Student: The surface this nanobody covers takes in the target's N-terminal loop, a short helix, and neighbouring strands and loops. The target is a DNA polymerase ligase N-terminal domain-containing protein from Dactylosporangium.

Target: MDDQGRATFVLHEHAKPRHHFDLRLEEDGVLRSWAVPRGLPDDPRHNRLAVAVPDHDLEHLTYTDADKSIADIGWWQEVDRNDKRIVFTLHGRGAPRTYALIRTDSDWLLHLMKA

Starting nanobody: QVQLVESGGGLVQAGGSLRLSCAVSGRTSRNFIIGWFRQAPGKEREFVAGILLRYNVRYVADSAKGRFTISRDNAKNSVYLQMDSLKPEDTALYYCAAVNMFRLNHIPKPEDYDYWGQGTQVTVSS

Predicted complex (target, then binder):
Amino acid sequence: MDDQGRATFVLHEHAKPRHHFDLRLEEDGVLRSWAVPRGLPDDPRHNRLAVAVPDHDLEHLTYTDADKSIADIGWWQEVDRNDKRIVFTLHGRGAPRTYALIRTDSDWLLHLMKA
Amino acid sequence: QVQLVESGGGLVQAGGSLRLSCAVSGRTSRNFIIGWFRQAPGKEREFVAGILLRYNVRYVADSAKGRFTISRDNAKNSVYLQMDSLKPEDTALYYCAAVNMFRLNHIPKPEDYDYWGQGTQVTVSS
Repeated sequence: MDDQGRATFVLHEHAKPRHHFDLRLEEDGVLRSWAVPRGLPDDPRHNRLAVAVPDHDLEHLTYTDADKSIADIGWWQEVDRNDKRIVFTLHGRGAPRTYALIRTDSDWLLHLMKA
Repeated sequence: QVQLVESGGGLVQAGGSLRLSCAVSGRTSRNFIIGWFRQAPGKEREFVAGILLRYNVRYVADSAKGRFTISRDNAKNSVYLQMDSLKPEDTALYYCAAVNMFRLNHIPKPEDYDYWGQGTQVTVSS
């Protein structure tokens, strides 16, 4: 049983109001959500802005319309967490990748961890 | 590896009701979305309603809202489309389709669904 009841994630891609992405992690019956205007980083040397947004209901996990699509989807696993950072591995359509969401004074940074 | 068999179609007068059934078998997963699509002659296949089994989340197309209800019976591995207040424009071949949510890009796009049934005809007379 590959899923084993593991928590899901989705990366939504939006065309409006400006092209951007939303990262959503299923936790405690909701989707913890961040807007990530430039999408997930693909280089550990270059962090991306992440803006925390309100939690979403689970019905948004696969919601799509003319301006919104699913860029990636799968399950996620927490590696480490404190009040300023969440380290997690995404098991999406490609090879697994580990990220950190790091809280700053006003927003978050999304960092790709080295393998 | 997933088989879908539709049933419940037929001829009904306008204003009537029908319940379509989709029997799901084979190597299934609670991560499947089971969707109903329909195709009228000369038209493209269109999404009607769907259900994400893992969370029991339902999706209903605007054309069907208030008239059609999607539901499931876990014990029978079946998904149902209850169609009420039927209109002649609902006349179509109705298909059940399935896709794992991890492969999905757009719920209403038939191109995203990997498994399809043979279809069941619904004809609504005036």

Tutor: All structures here are computed, and each outcome comes from comparing predicted interfaces, not from measurement. Numbering runs sequentially along each chain, without an antibody scheme. Each candidate changes the parent, meaning the best nanobody so far.

Student: What about Val57→Ile in CDR2 with Ile107→Asp in CDR3?

Tutor: Val57 rests on target Glu59; Ile107 touches target Thr62 and hydrogen-bonds through its backbone to Thr64. Predicted binding is improved, and both changes are kept. The longer Ile57 also reaches target Leu58, while Asp107 leaves Thr62 and adds packing and a hydrogen bond at Thr64. Either could explain the gain.

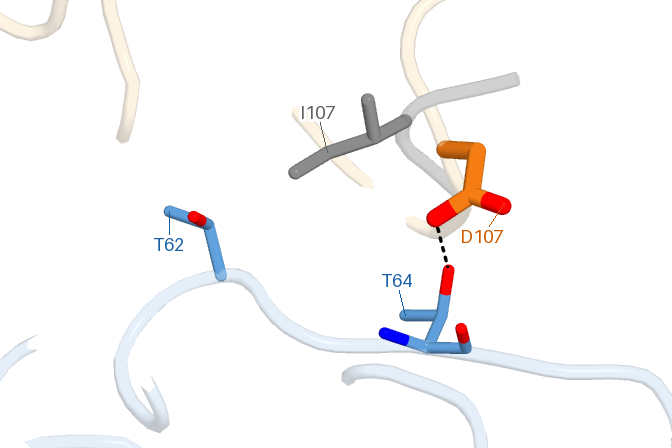
Ile107→Asp beside target Thr62 and Thr64, with the old side chain gray, the new orange and target residues blue. In every panel, a dashed line is a polar contact in that particular model; only those that persist from model to model count as bonds in the text.

Student: And Asn56→Gly with His106→Asn?

Tutor: Asn56 has no lasting contact, and His106 grazes target Thr64 and Ser69. Computed binding holds about level, so the parent stays. The replacements remain just as peripheral, which probably explains it.

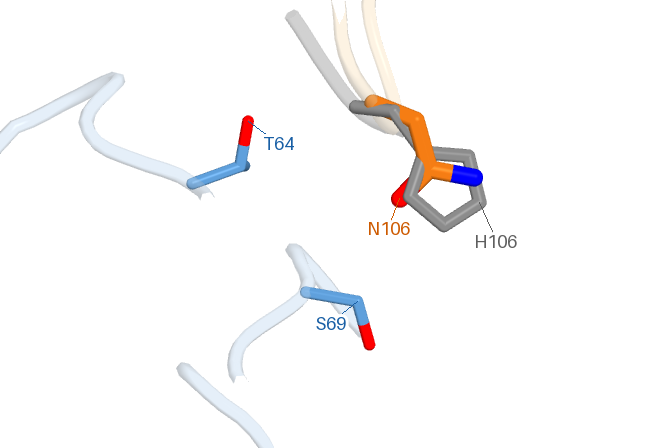
His106→Asn near target Thr64 and Ser69.

Student: What do Tyr55→Arg and Asp107→Ile do?

Tutor: Tyr55 hydrogen-bonds to target Thr8 and Glu26 and lies against Leu58 and Leu61; Asp107 holds target Thr64. This candidate is far less likely to bind, by the model. It has no reliable placement, so contacts cannot apportion the blame.

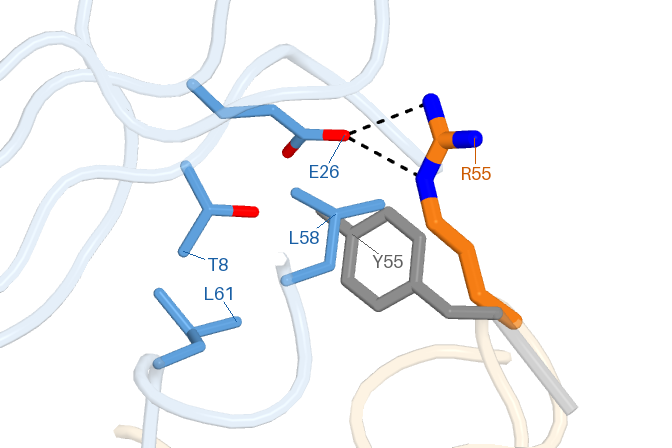
Tyr55→Arg with target Thr8, Glu26, Leu58 and Leu61.

Student: How about Phe102→Gly with Arg103→Met?

Tutor: Phe102 covers target Ile73 and Gly74, its backbone bonding to Arg93, which the nanobody's Arg103 brushes. Computed binding goes down sharply, leaving no trustworthy arrangement. Glycine may remove packing and loosen CDR3, though methionine could contribute.

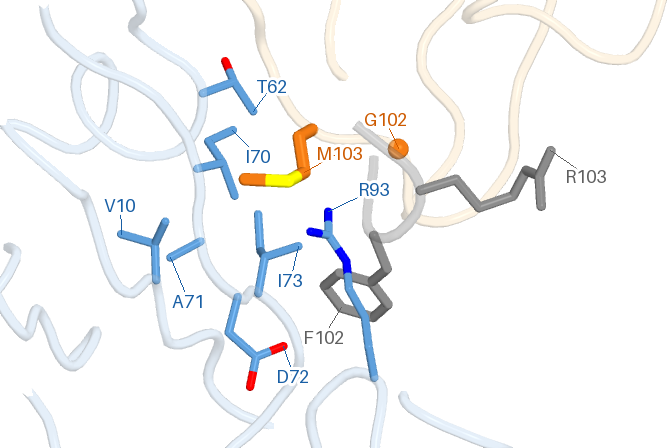
Phe102→Gly and Arg103→Met near target Ile70, Ile73 and Arg93.

Student: And His106→Glu alone?

Tutor: His106 only skims target Thr64 and Ser69, yet predicted binding is reduced. Glu106 just reaches Thr64, and nanobody Met101 loses target Thr8. Negative charge may be unwelcome here, but these contacts explain little.

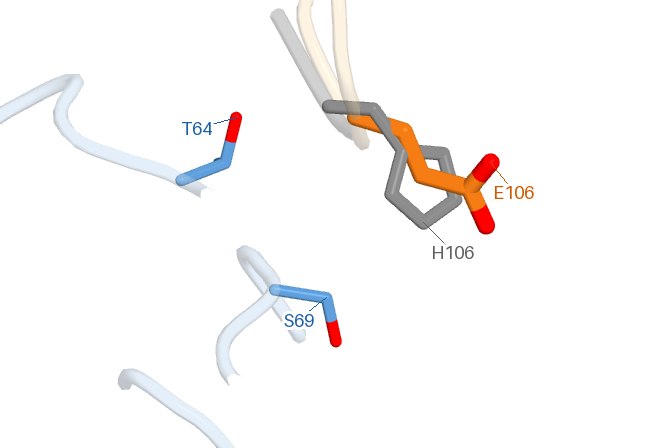
His106→Glu beside target Thr64 and Ser69.

Student: What happens with Tyr59→Arg and Asn105→Tyr?

Tutor: Tyr59 hydrogen-bonds to target Thr62; Asn105 bonds to target Arg93 and pairs backbones with Ile70. The pair is predicted to improve binding and joins the parent. Arg59 bonds to target Glu59's backbone, while Tyr105 keeps the backbone pairing and lies against Arg93. Aromatic rings suit arginine's flat charged group, although either change could be responsible.

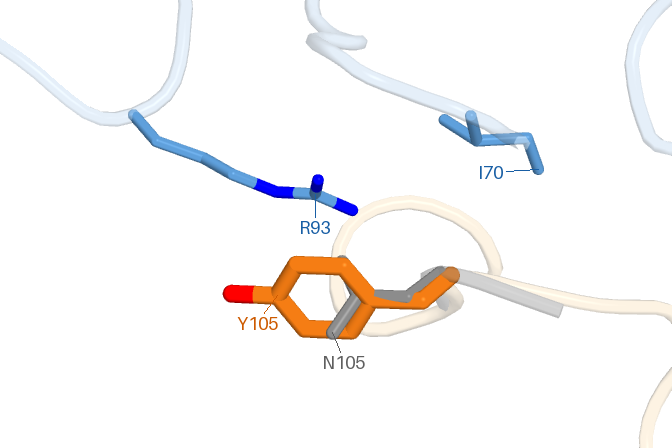
Asn105→Tyr with target Ile70 and Arg93.

Student: What about Asp107→Thr?

Tutor: Asp107 hydrogen-bonds only with target Thr64. Computed binding goes up, so Thr107 is carried forward. It extends the bonding at Thr64 and adds the backbone of target Thr62. Threonine's hydroxyl can both donate and accept hydrogen bonds, which probably suits this stretch better than a carboxylate.

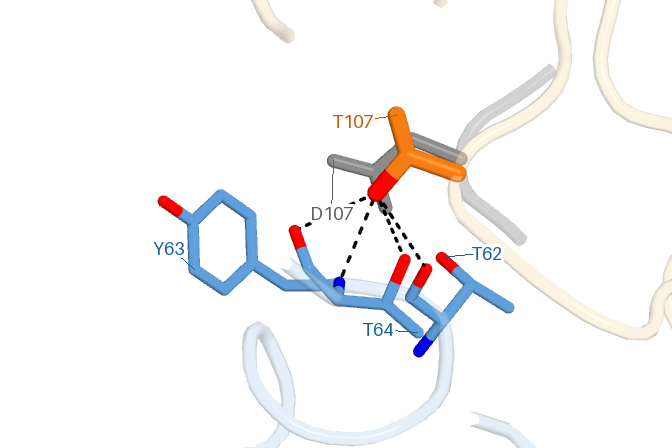
Asp107→Thr alongside target Thr62, Tyr63 and Thr64.

Student: And Arg58→Pro with Leu104→Ile?

Tutor: Arg58 lacks a stable partner; Leu104 touches target Thr62 and bonds through its backbone to Arg93. Predicted binding is essentially unchanged, and the parent stands. Pro58 stays unengaged, while Ile104 keeps those contacts and adds target Ile70. Nanobody Thr107 loses a bond to Thr62, perhaps offsetting the added packing.

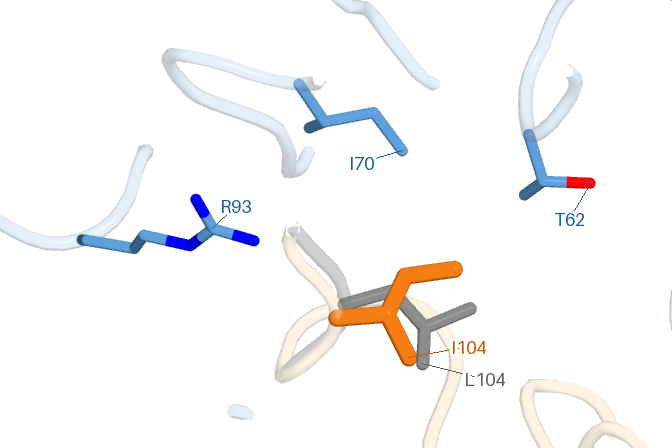
Leu104→Ile among target Thr62, Ile70 and Arg93.

Student: How does Tyr55→Arg fare with Arg58→Pro?

Tutor: Tyr55 engages target Thr8, Glu26, Leu58 and Leu61, while Arg58 holds nothing steadily. The combination is predicted to impair binding severely, and no dependable complex emerges. Losing tyrosine's contacts seems the likelier cause, since Pro58 is tolerated in the previous candidate.

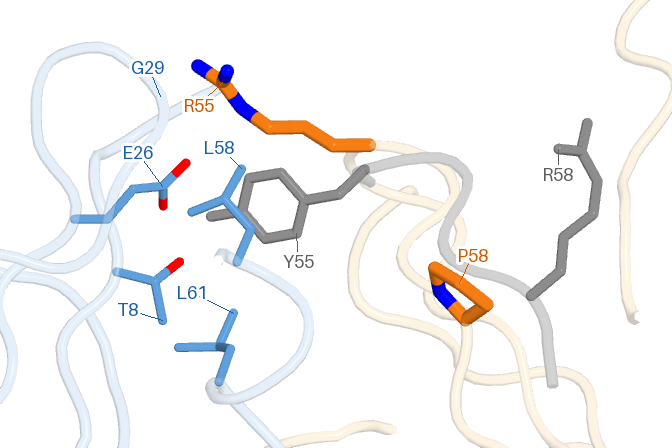
Tyr55→Arg and Arg58→Pro with target Thr8, Glu26, Leu58 and Leu61.

Student: And Tyr55→Arg with Pro108→Asn?

Tutor: Tyr55 has those same partners; Pro108 has no consistent one. Computed binding goes down. Arg55 forms a salt bridge with target Glu26 but gives up Thr8 and both leucines. Asn108 grazes target Thr64, to which nanobody Thr107 loses bonds. The bridge apparently cannot cover these losses.

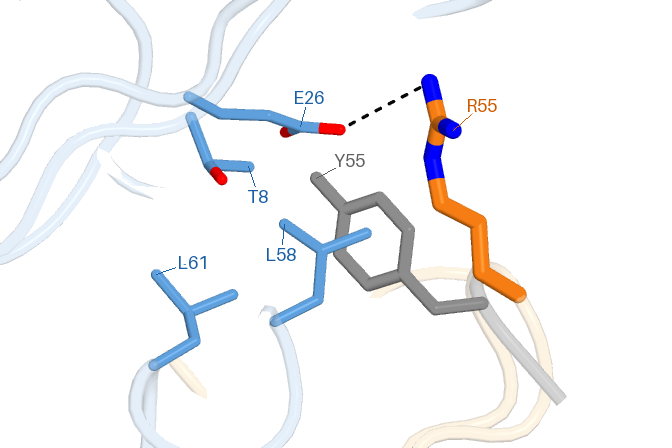
Tyr55→Arg near target Thr8, Glu26, Leu58 and Leu61.

Student: What of Leu104→Ile with Pro108→Asn?

Tutor: Leu104 meets target Thr62 and Arg93; Pro108 is unengaged. By the model, this candidate is about as likely to bind as the parent, which remains. Ile104 retains just the backbone bond to Arg93, and Asn108 brushes target Thr64. Nanobody Thr107 trades a hydrogen bond for packing, so small shifts may cancel.

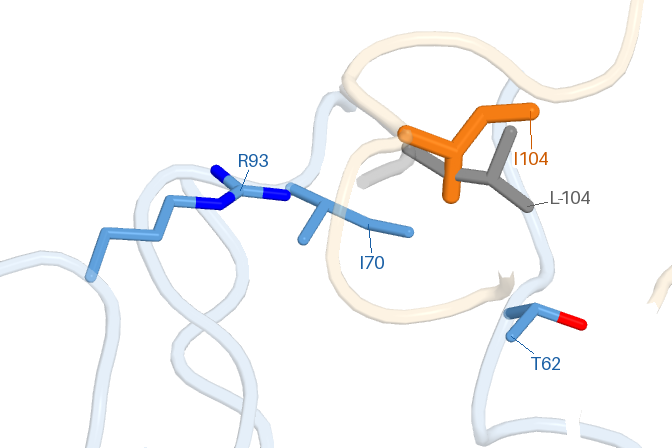
Leu104→Ile with target Thr62, Ile70 and Arg93.

Student: And Arg58→Pro by itself?

Tutor: Arg58 makes no persistent target contact. Predicted binding scarcely moves, and the change is not kept. Proline makes none either, and its neutrality points further toward Arg55 as the problem when the two come together.

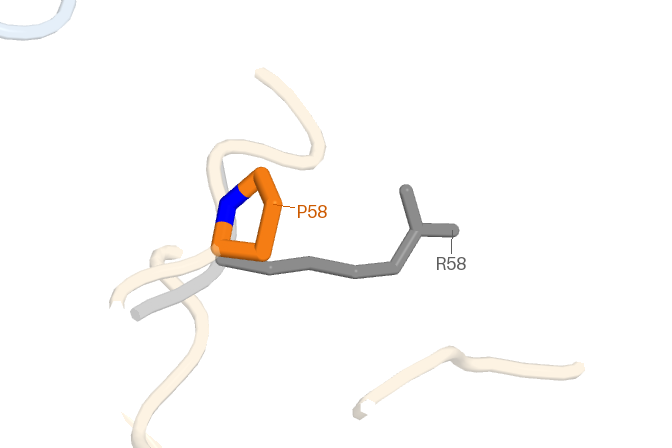
Arg58→Pro, with no target residue close enough to draw.

Student: What about Tyr55→Arg with Phe102→Leu?

Tutor: Tyr55 still holds target Thr8, Glu26 and the two leucines; Phe102 lies on target Ile73, Gly74 and Trp75, its backbone bonded to Arg93. Predicted binding is improved, making this the parent. Arg55 bridges to Glu26, and now also lies along target Arg6 and Ala7 and bonds to Gly5's backbone. Leu102 keeps only the backbone bond. Nanobody Arg30 and Arg54 gain packing near the target's N-terminus. Perhaps the smaller Leu102 lets the nanobody settle where arginine fits, but neither change is seen alone.

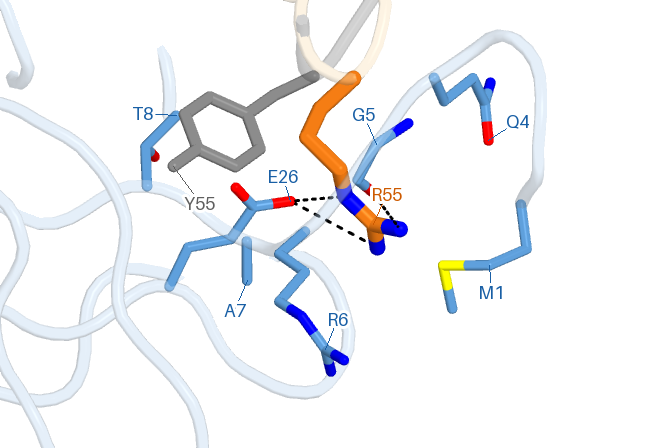
Tyr55→Arg with target Gly5, Arg6, Ala7 and Glu26.

Student: How about Arg30→Asn in CDR1 with Leu104→Trp?

Tutor: Arg30 bonds to target Asp2's backbone and rests on Gln4 and Gly5; Leu104's backbone bonds to target Arg93. Computed binding falls steeply, with no convincing placement. Asparagine may be too short, tryptophan too bulky, or both.

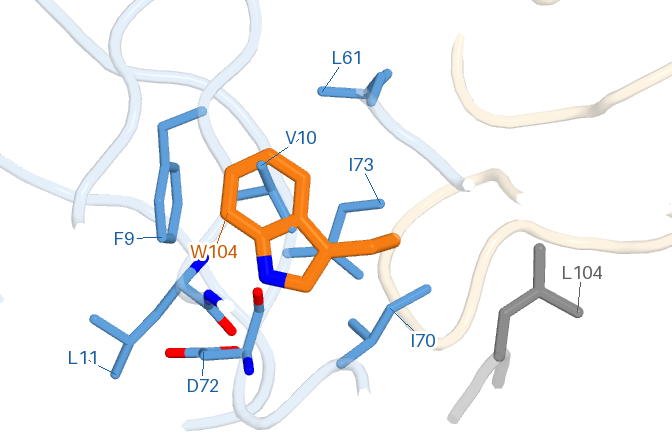
Leu104→Trp near target Val10, Leu61, Ile70 and Ile73.

Student: And Leu52→Val with Tyr105→Phe?

Tutor: Leu52 skims target Thr8 and Leu61; Tyr105 contacts target Ile70 and Arg93. Predicted binding is much the same, so neither is adopted. Val52 settles against Leu61, and Phe105 preserves tyrosine's contacts, suggesting the hydroxyl is dispensable.

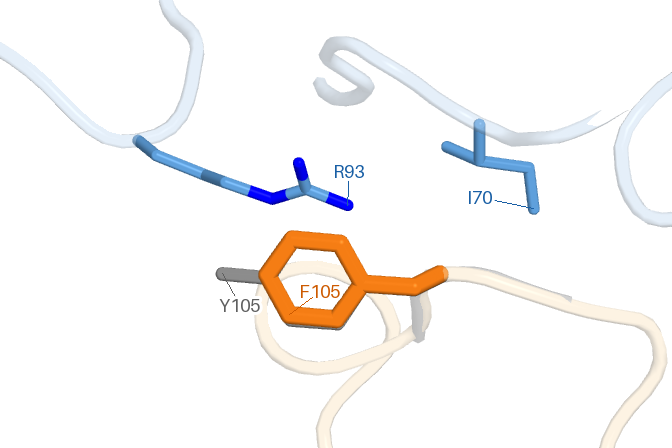
Tyr105→Phe beside target Ile70 and Arg93.

Student: What do Arg54→Ile and Tyr105→Thr do?

Tutor: Arg54 bonds to target Arg6's backbone and lies against Arg6, Thr8 and Trp75; Tyr105 leans on target Arg93 and pairs with Ile70. Predicted binding is greatly reduced. Ile54 hardly reaches Arg6 and Thr8, Thr105 keeps only the backbone pairing, and nanobody Arg30 and Arg55 lose contacts with target Gly5. Both shorter side chains plausibly contribute.

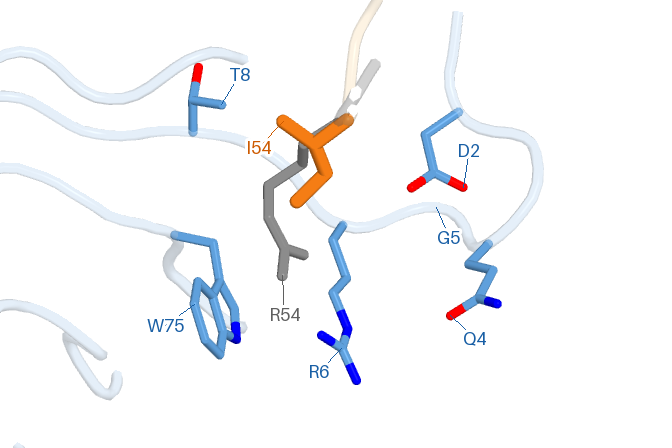
Arg54→Ile with target Gly5, Arg6, Thr8 and Trp75.

Student: Which design comes out best overall?

Tutor: The one carrying Arg55, Ile57, Arg59, Leu102, Tyr105 and Thr107. Its interface is confidently modelled, and its predicted binding is far better than the starting nanobody's.

Final nanobody: QVQLVESGGGLVQAGGSLRLSCAVSGRTSRNFIIGWFRQAPGKEREFVAGILLRRNIRRVADSAKGRFTISRDNAKNSVYLQMDSLKPEDTALYYCAAVNMLRLYHTPKPEDYDYWGQGTQVTVSS

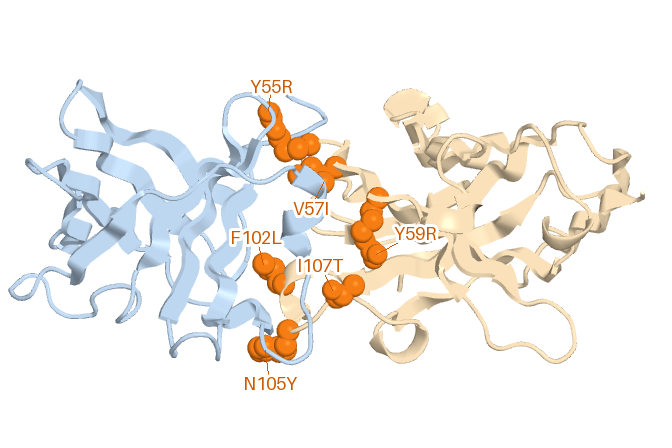
The final complex, with the target pale blue, the nanobody pale orange and side chains that differ from the start as orange spheres.

Student: So what does this target want from a binder?

Tutor: The predictions favor long, hydrogen-bonding arginines at nanobody positions 30, 54 and 55 along the target's N-terminal backbone, with Arg55 also pairing with target Glu26. Beside the helix, they favor a hydrophobic Ile57 against target Leu58, with Arg59 and framework Lys65 meeting target Glu59. In CDR3, they favor a small hydroxyl side chain at 107 for target Thr62 and Thr64, an aromatic ring at 105 against target Arg93, and backbone bonds from 102 and 104 to Arg93 and from 105 to target Ile70.

They argue against glutamate at 106, and against Arg55 while Phe102 remains. Glycine at 102, tryptophan at 104 and shorter side chains at 30, 54 or 105 also look risky, though that evidence comes only from paired changes.